Designing a minibinder against a HicB-like antitoxin

A protein surface that mixes greasy patches with charged side chains poses a chemical problem: a binder has to shield the first from water without leaving the second short of partners. This site on a bacterial HicB-like antitoxin domain is such a surface, spread over strands, helices and loops. Here an 81-residue minibinder is altered step by step, with each mutant built on the running best and compared with it. All structures and binding effects are computed estimates, and none has been tested at the bench.

Target sequence: MATYIALLRKEEKSDYGVDFPDFPGCITAGTTLEEAQKNASEALKLHIKGMLQDGETIPSPSTLDKITANPENTGAVHFLVKVPDPKTKRINITIPESDLEIIDEYAHRRNMSRSAFLVEAAKRAVQEKRI

Starting binder: GKKERKKFTKEEIREILKDDLEDEVDDEEFDKIVDEVYKIYDLFYSMGPLKGLDYKKLAKSLRRLAEFILKKLLEKKKEKQ

Predicted complex (target, then binder):
Amino acid sequence: MATYIALLRKEEKSDYGVDFPDFPGCITAGTTLEEAQKNASEALKLHIKGMLQDGETIPSPSTLDKITANPENTGAVHFLVKVPDPKTKRINITIPESDLEIIDEYAHRRNMSRSAFLVEAAKRAVQEKRI
Amino acid sequence: GKKERKKFTKEEIREILKDDLEDEVDDEEFDKIVDEVYKIYDLFYSMGPLKGLDYKKLAKSLRRLAEFILKKLLEKKKEKQ
Repeated sequence: MATYIALLRKEEKSDYGVDFPDFPGCITAGTTLEEAQKNASEALKLHIKGMLQDGETIPSPSTLDKITANPENTGAVHFLVKVPDPKTKRINITIPESDLEIIDEYAHRRNMSRSAFLVEAAKRAVQEKRI
Repeated sequence: GKKERKKFTKEEIREILKDDLEDEVDDEEFDKIVDEVYKIYDLFYSMGPLKGLDYKKLAKSLRRLAEFILKKLLEKKKEKQ
């Protein structure tokens, strides 16, 4: 799990807005504090998923001191959002050539990289407790 | 002062979202998603979170926001059924 700081903002008659200093452009909102907090977690997960699909590097969490030093963050309320650790490790694996061809065909059909497809398939197998 | 970024119109946001969503939802639902994306975008326009993003990066961010809103819309429909 990785923890990022989210910024909660509100104007006088607006909804609660949430943005992430470490993810420029990742924004969401909610009509209540609880809704904004829930939406923040879900929106960040989808934003990170999109970044990974686009081949972008996921930034490490900034420190509180760095975030508070930026005057553009003045007046925002800070809260913590935990997501699955986006760090990646490069590994070497050996796969029978015919199996790899099948895997690559399915990954291409799903518009996924080989790595993304393998990880998703393994997660589903673990979640379903099958193998 | 910082130089203000040109604000996207709602119609520009509609065009950004069209290719990803036009086949996923009917016209009424698409309009609702565009409205909500624009509402959130408008809330954050000129604030730090959107400053410095070029067109490509901002468009990607808005598409990801729309995907989140679509997910919430579909969850709400499932709960009513």

The binder's second helix lies across the target's strands, its third helix meets the target's helical surface, and the loop between them adds further contacts.

The first mutant is L43N/L50Y. The binder's Leu43, in the second helix, only grazes the target's Ser14, Asp15 and Gly17, while Leu50, in the loop, rests on the target's Ile27. Binding-wise, the variant is predicted to be severely impaired, so the starting design stays. Asn43 finds no lasting partner, and Tyr50 still meets Ile27. Both replacements add polar groups, which may be costly to bury, and new salt bridges elsewhere do not appear to compensate.

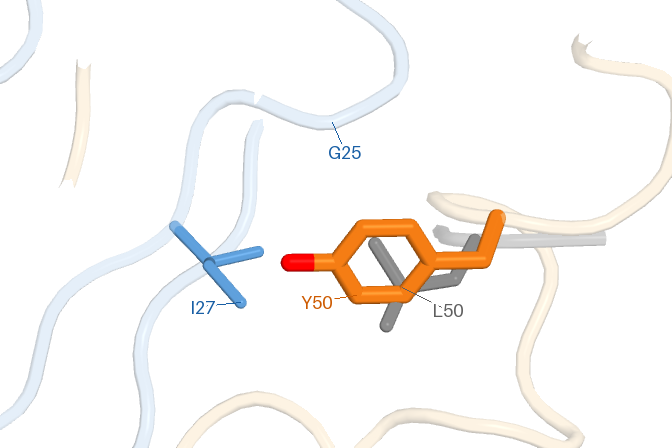
L50Y beside the target's Gly25 and Ile27, with the old side chain in gray, the new one in orange and target residues in blue. In every panel, a dashed line is a polar contact in that particular model; only those that persist from model to model count as bonds in the text.

I40T/L43M alters the second helix, where Ile40 covers the target's Ile27, Thr28 and Ala29 and Leu43 makes its glancing contact. Against the running best, predicted binding is about a tie, and the pair is left behind. Thr40 gives up Ala29, while Met43 settles against the target's Asp15. Either both changes are mild, or a loss at one offsets a gain at the other.

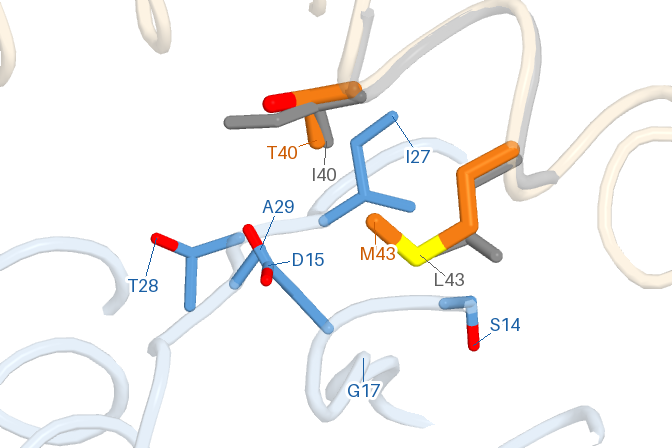
I40T/L43M with the target's Ser14, Asp15, Gly17, Ile27, Thr28 and Ala29.

K60R/L65A moves to the third helix, where Lys60 forms a salt bridge with the target's Glu56 and Leu65 leans on its Ile27. The computed outcome is strongly negative for binding. Arg60 preserves the bridge, but Ala65 hardly reaches Ile27, and the binder's Arg64 loses touch with the target's Met51. The likelier culprit is alanine, whose lone methyl group cannot fill the space a leucine leaves.

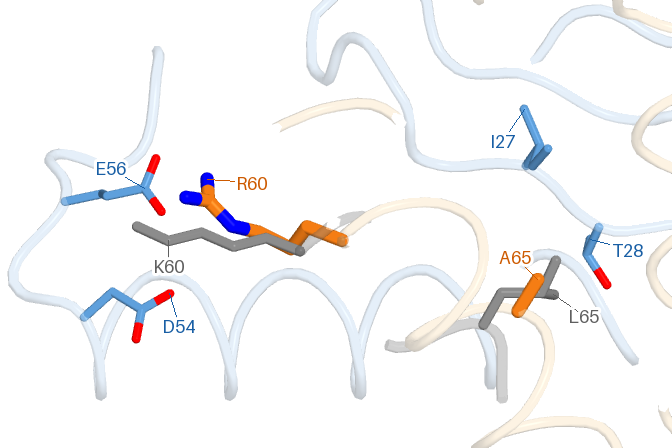
K60R/L65A with the target's Ile27, Thr28, Asp54 and Glu56.

R64V/K72Q removes two positive charges from the same helix. Arg64 lies along the target's His47, Gly50 and Met51, hydrogen-bonds to the Gly50 backbone and forms salt bridges with Asp54 and Glu56. The binder's Lys72 pairs with the target's Glu42, close to its like-charged Lys38. Should this mutant be adopted, the target is expected to be held far more weakly. Val64 touches only the target's Leu46 and His47, and Gln72 hydrogen-bonds to its Asn39. These contacts seem a poor trade for the lost charge pairing.

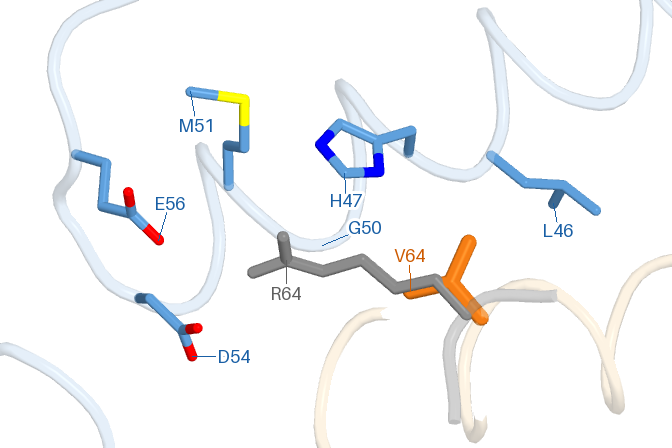
R64V with the target's Leu46, His47, Gly50, Met51, Asp54 and Glu56.

I40L/F44K changes two residues facing the strands. Ile40 spans the target's Ile27 to Ala29, and Phe44 covers its Gly17, Val18, Asp19 and Ile27. Predicted affinity decreases sharply relative to the running best. Leu40 loses Ala29. Lys44 gains a salt bridge to Asp19 but leaves Val18 and sits near the target's positive Arg9. Probably an ion pair beside a repelling charge cannot replace the broad nonpolar face of a ring.

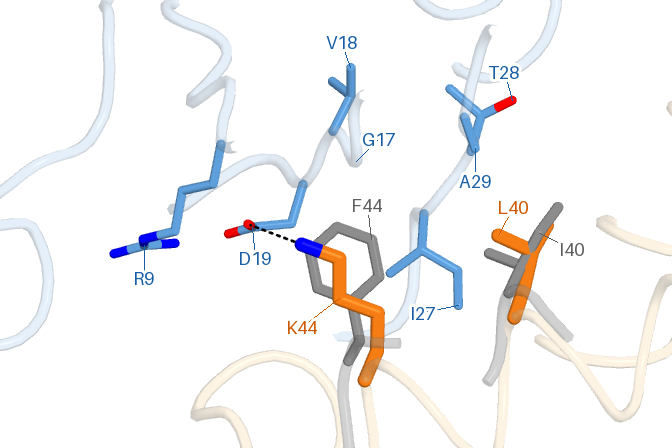
I40L/F44K with the target's Arg9, Gly17 to Asp19, and Ile27 to Ala29.

L53I/R64Q combines a change at loop residue Leu53, which touches the target's Pro24, with one at Arg64, the partner of its Asp54 and Glu56. In modelled binding, this variant is greatly impaired. Ile53 keeps the proline contact, whereas Gln64 makes just a hydrogen bond to the target's His47. That points to position 64, where a polar side chain apparently falls short without arginine's length and charge.

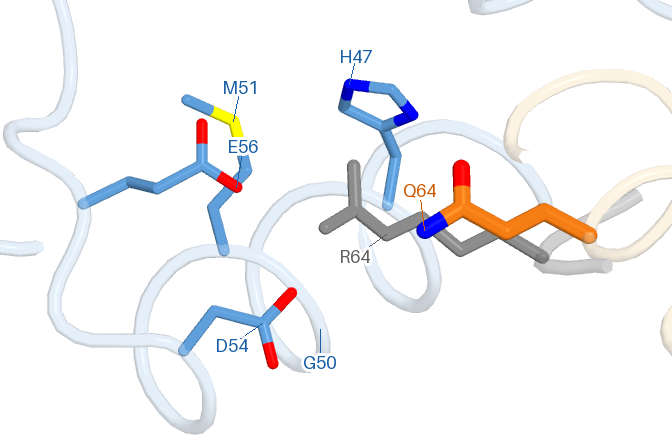
R64Q with the target's His47, Gly50, Met51, Asp54 and Glu56.

L50V/R64E shortens Leu50, which sits on the target's Ile27, and reverses the charge that faces its Asp54 and Glu56. The predicted advantage goes to the running best by a wide margin. Val50 no longer holds a contact, and Glu64 touches and hydrogen-bonds to the target's His47 alone. Both replacements plausibly hurt, one by withdrawing from Ile27 and the other by offering an acid to an acidic patch.

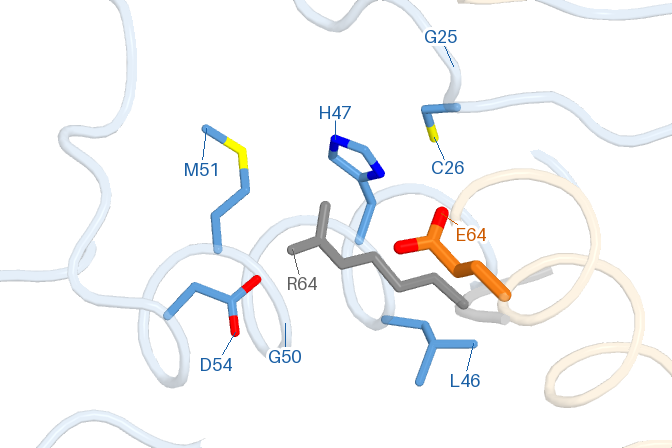
R64E with target residues including Leu46, His47, Gly50, Met51 and Asp54.

L43F/K57T replaces Leu43, which skims the target's Ser14, Asp15 and Gly17, and Lys57, a third-helix residue with no stable partner. The computed outcome is positive for binding, and this mutant becomes the running best. Phe43 nestles against the target's Arg9, Glu11, Ser14 and Gly17, while Thr57 brushes its Pro24. The binder's Phe44 also gains the target's Arg9, and its Leu65 reaches the target's Thr28. The ring probably fills space that leucine left open, though the threonine may contribute too.

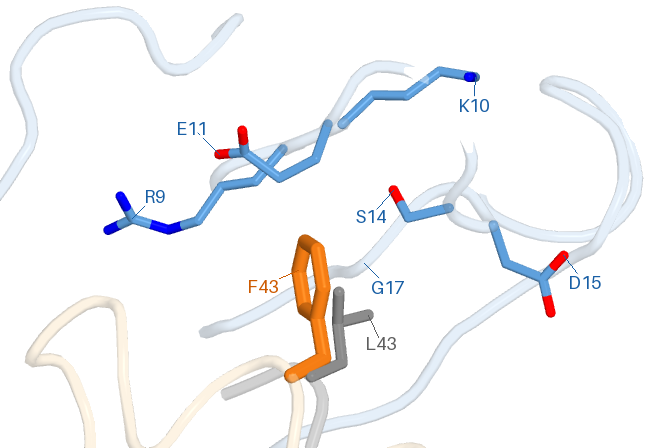
L43F with the target's Arg9, Lys10, Glu11, Ser14, Asp15 and Gly17.

F43M/L50F takes that ring away from the target's Arg9, Glu11, Ser14 and Gly17, and puts one at Leu50, now against the target's Gly25 and Ile27. With these replacements, the target is predicted to be held more weakly, so neither is kept. Met43 contacts only the target's Asp15, and Phe50 finds the same partners that leucine had. A ring seems more useful at 43, where it broadens the interface.

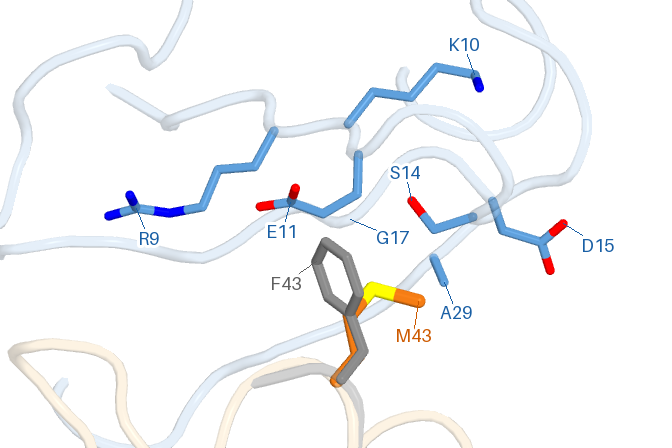
F43M with target residues including Arg9, Glu11, Ser14, Asp15 and Gly17.

Y41M/F68Y alters Tyr41, a second-helix residue just in reach of the target's Ile27, and Phe68, a third-helix residue seated among the target's Asn39, Glu42, Ala43 and Leu46. Computed affinity falls steeply from that of the running best. Met41 remains marginal, and Tyr68 keeps its neighbors while adding a hydrogen bond to Asn39. The contacts do not explain the loss.

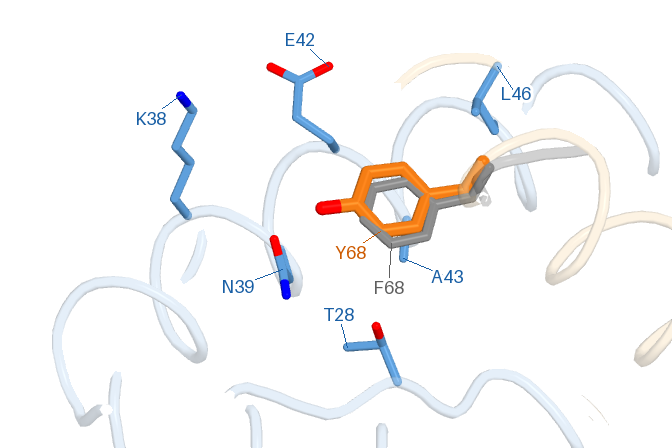
F68Y with the target's Thr28, Lys38, Asn39, Glu42, Ala43 and Leu46.

D26N/G52K changes two binder loop residues, neither in sustained contact with the target. As for binding, the variant is predicted to be essentially unchanged, and it is set aside. Asn26 and Lys52 find no partners either, so the shift toward positive charge presumably has little to act on.

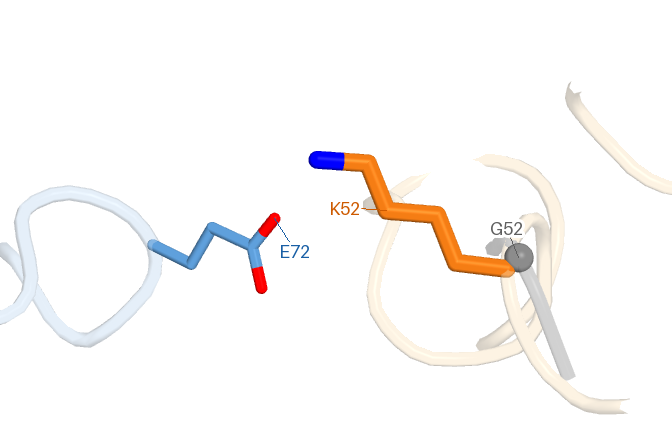
G52K with the target's Glu72.

M47Q/K60T replaces Met47, which lies against the target's Arg9 from the second helix, and Lys60, now salt-bridged to the target's Asp54 and Glu56. The modelled contest with the running best is roughly a draw, so nothing carries forward. Gln47 keeps Arg9 and adds a hydrogen bond to the target's Glu11, while Thr60 scarcely reaches Asp54. The lysine may be dispensable because the binder's Arg64 serves the same acids, or the new hydrogen bond may offset its loss.

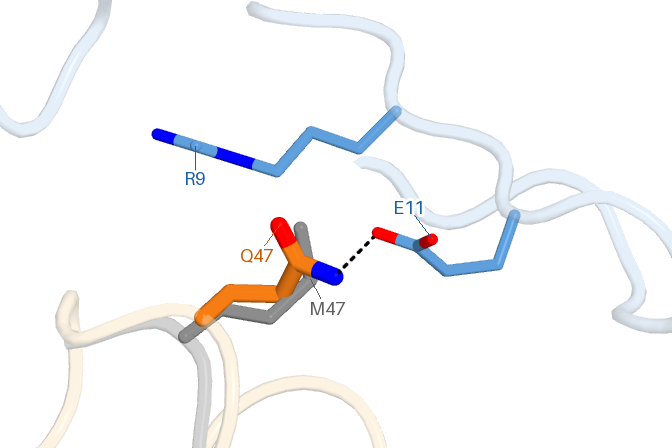
M47Q with the target's Arg9 and Glu11.

P49L/S61G changes Pro49, in the loop against the target's Asp19, and Ser61, in the third helix against its Gly25. The calculation comes out positive for binding, and both replacements join L43F/K57T in the running best. Leu49 contacts the target's Arg9 and Glu72, Gly61 only skirts its Gly25 and His47, and the binder's Thr57 now sits firmly on the target's Pro24. Leucine's reach may help, or removing the serine side chain may let the helix settle closer, but the pair cannot separate these ideas.

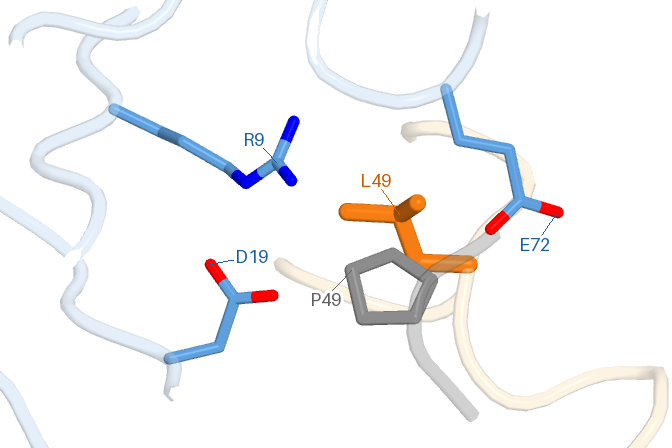
P49L with the target's Arg9, Asp19 and Glu72.

K18F/G52K involves the binder's Lys18, in the first helix, and Gly52, in the loop, both without a regular partner on the target. Should it be adopted, the target is expected to be held about equally tightly, so the running best stands. Neither new residue makes contact, which suggests that an extra ring offers little with no surface to cover.

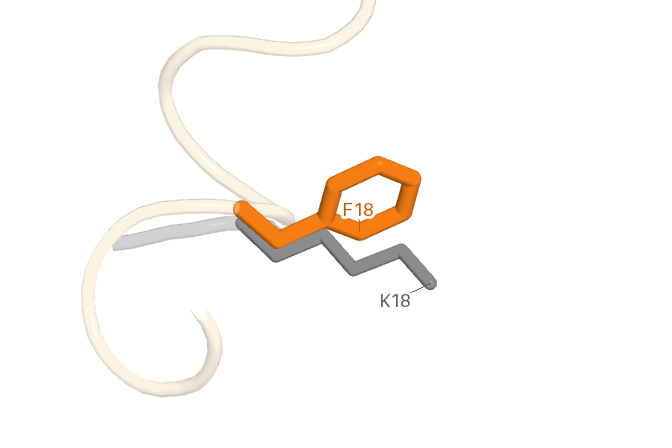
K18F, with no target residue near enough to be drawn.

K32E/E36R reverses two second-helix charges that do not engage the target. Predicted affinity is maintained, and the mutant is not taken up. Glu32 and Arg36 also stay clear of the target, and the binder's net charge is the same, which probably accounts for the indifference.

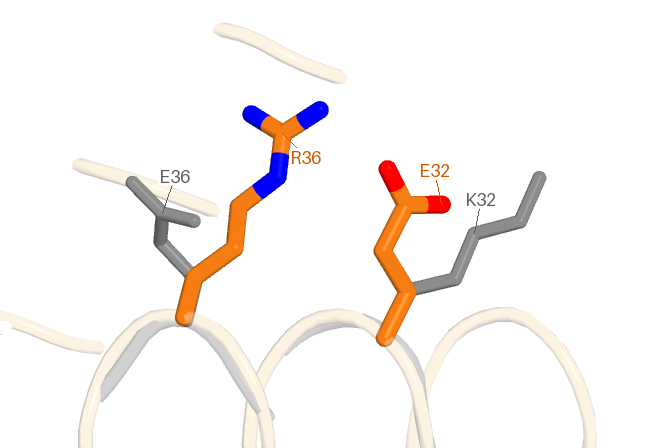
K32E/E36R, with no target residue within drawing range.

D20S/L70A trims Asp20 in the first helix and Leu70 in the third, neither of which holds on to the target. Modelled binding is about unchanged, and the running best remains. Ser20 and Ala70 make no contacts either. Even on a helix that binds, the direction a side chain points seems to decide how much it matters.

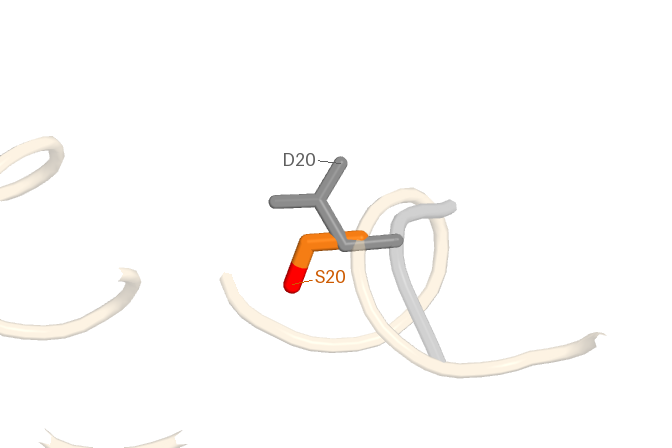
D20S, with no target residue close enough to show.

I13V/K80A shortens Ile13 in the first helix and Lys80 at the end of the third, both outside the interface. Set against the running best, it earns a predicted tie and is not retained. Val13 and Ala80 likewise stay off the target, so there is presumably little for them to change.

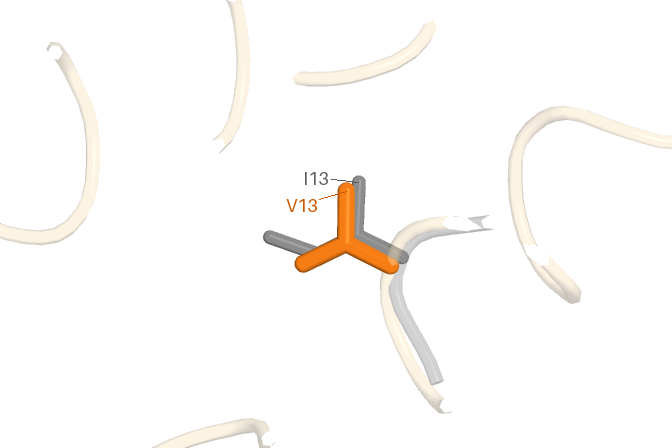
I13V, with no target residue near enough to appear.

L50F/R64T changes Leu50, on the target's Ile27, and Arg64, which runs past the target's His47, Gly50 and Met51 to Asp54 and Glu56. The computed result is negative for binding, and the mutant is dropped. Phe50 still meets Ile27, but Thr64 reaches only the target's Leu46 and His47. The binder's Phe68 also slips off the target's Ala43. The lost arginine interactions are again a likely cause, although Phe50 may share the blame.

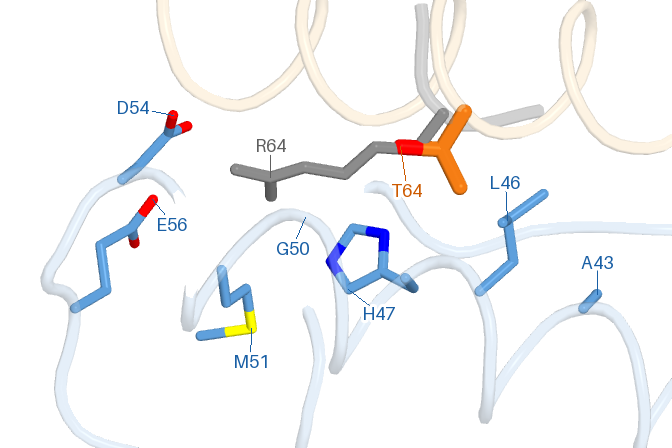
R64T with target residues including Leu46, His47, Gly50, Met51, Asp54 and Glu56.

K39R/E67I replaces Lys39, a second-helix residue salt-bridged to the target's Asp15, and Glu67, a third-helix residue at the fringe of its Leu46. Affinity is predicted to hold at about the level of the running best, which stays in place. Arg39 makes the same bridge, and Ile67 remains peripheral, apparently too much so for its nonpolar surface to count.

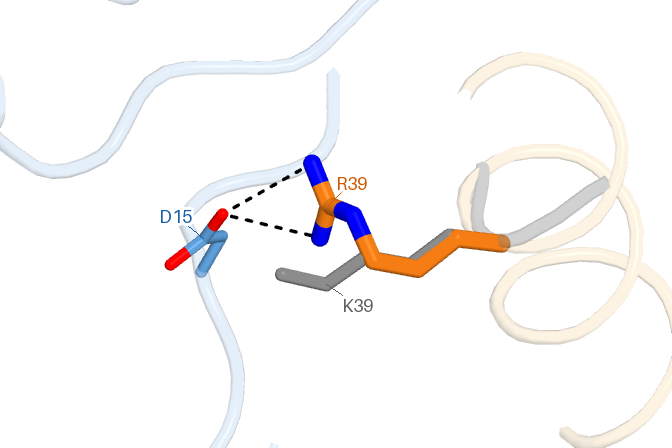
K39R with the target's Asp15.

The best design overall carries L43F/P49L/K57T/S61G. It is predicted to bind far better than the starting design, and its interface is modelled with confidence.

Final binder: GKKERKKFTKEEIREILKDDLEDEVDDEEFDKIVDEVYKIYDFFYSMGLLKGLDYKTLAKGLRRLAEFILKKLLEKKKEKQ

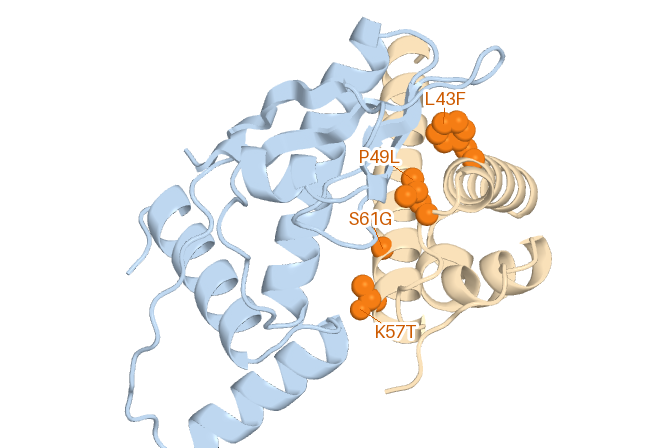
The final complex, with the target in pale blue, the binder in pale orange and side chains that differ from the start as orange spheres.

The predictions favor a binder that covers the target's strands with nonpolar side chains. That means phenylalanines at binder positions 43 and 44, over the target's Arg9 and Gly17, and the binder's Ile40, Leu50 and Leu65 gathered around the target's Ile27. They also favor Leu49 together with Gly61, and Thr57 alongside Phe43. On the helical side, the preferred binder keeps Phe68 against the target's Ala43 and Leu46, and a long, positive Arg64 reaching the target's Asp54 and Glu56. Every mutant lacking that arginine is predicted to bind more weakly.

Because the replacements come in pairs, blame for any single one is an inference. Binder positions 39, 47 and 60 appear to tolerate some change, and replacements away from the interface make little difference. The predictions argue against shrinking the binder's Leu50 or Leu65, putting a small polar residue at 43 or a lysine at 44, and combining Met41 with Tyr68, and they show no benefit from a ring at 50. Above all, they discourage giving up nonpolar coverage or Arg64 in exchange for a new hydrogen bond or salt bridge.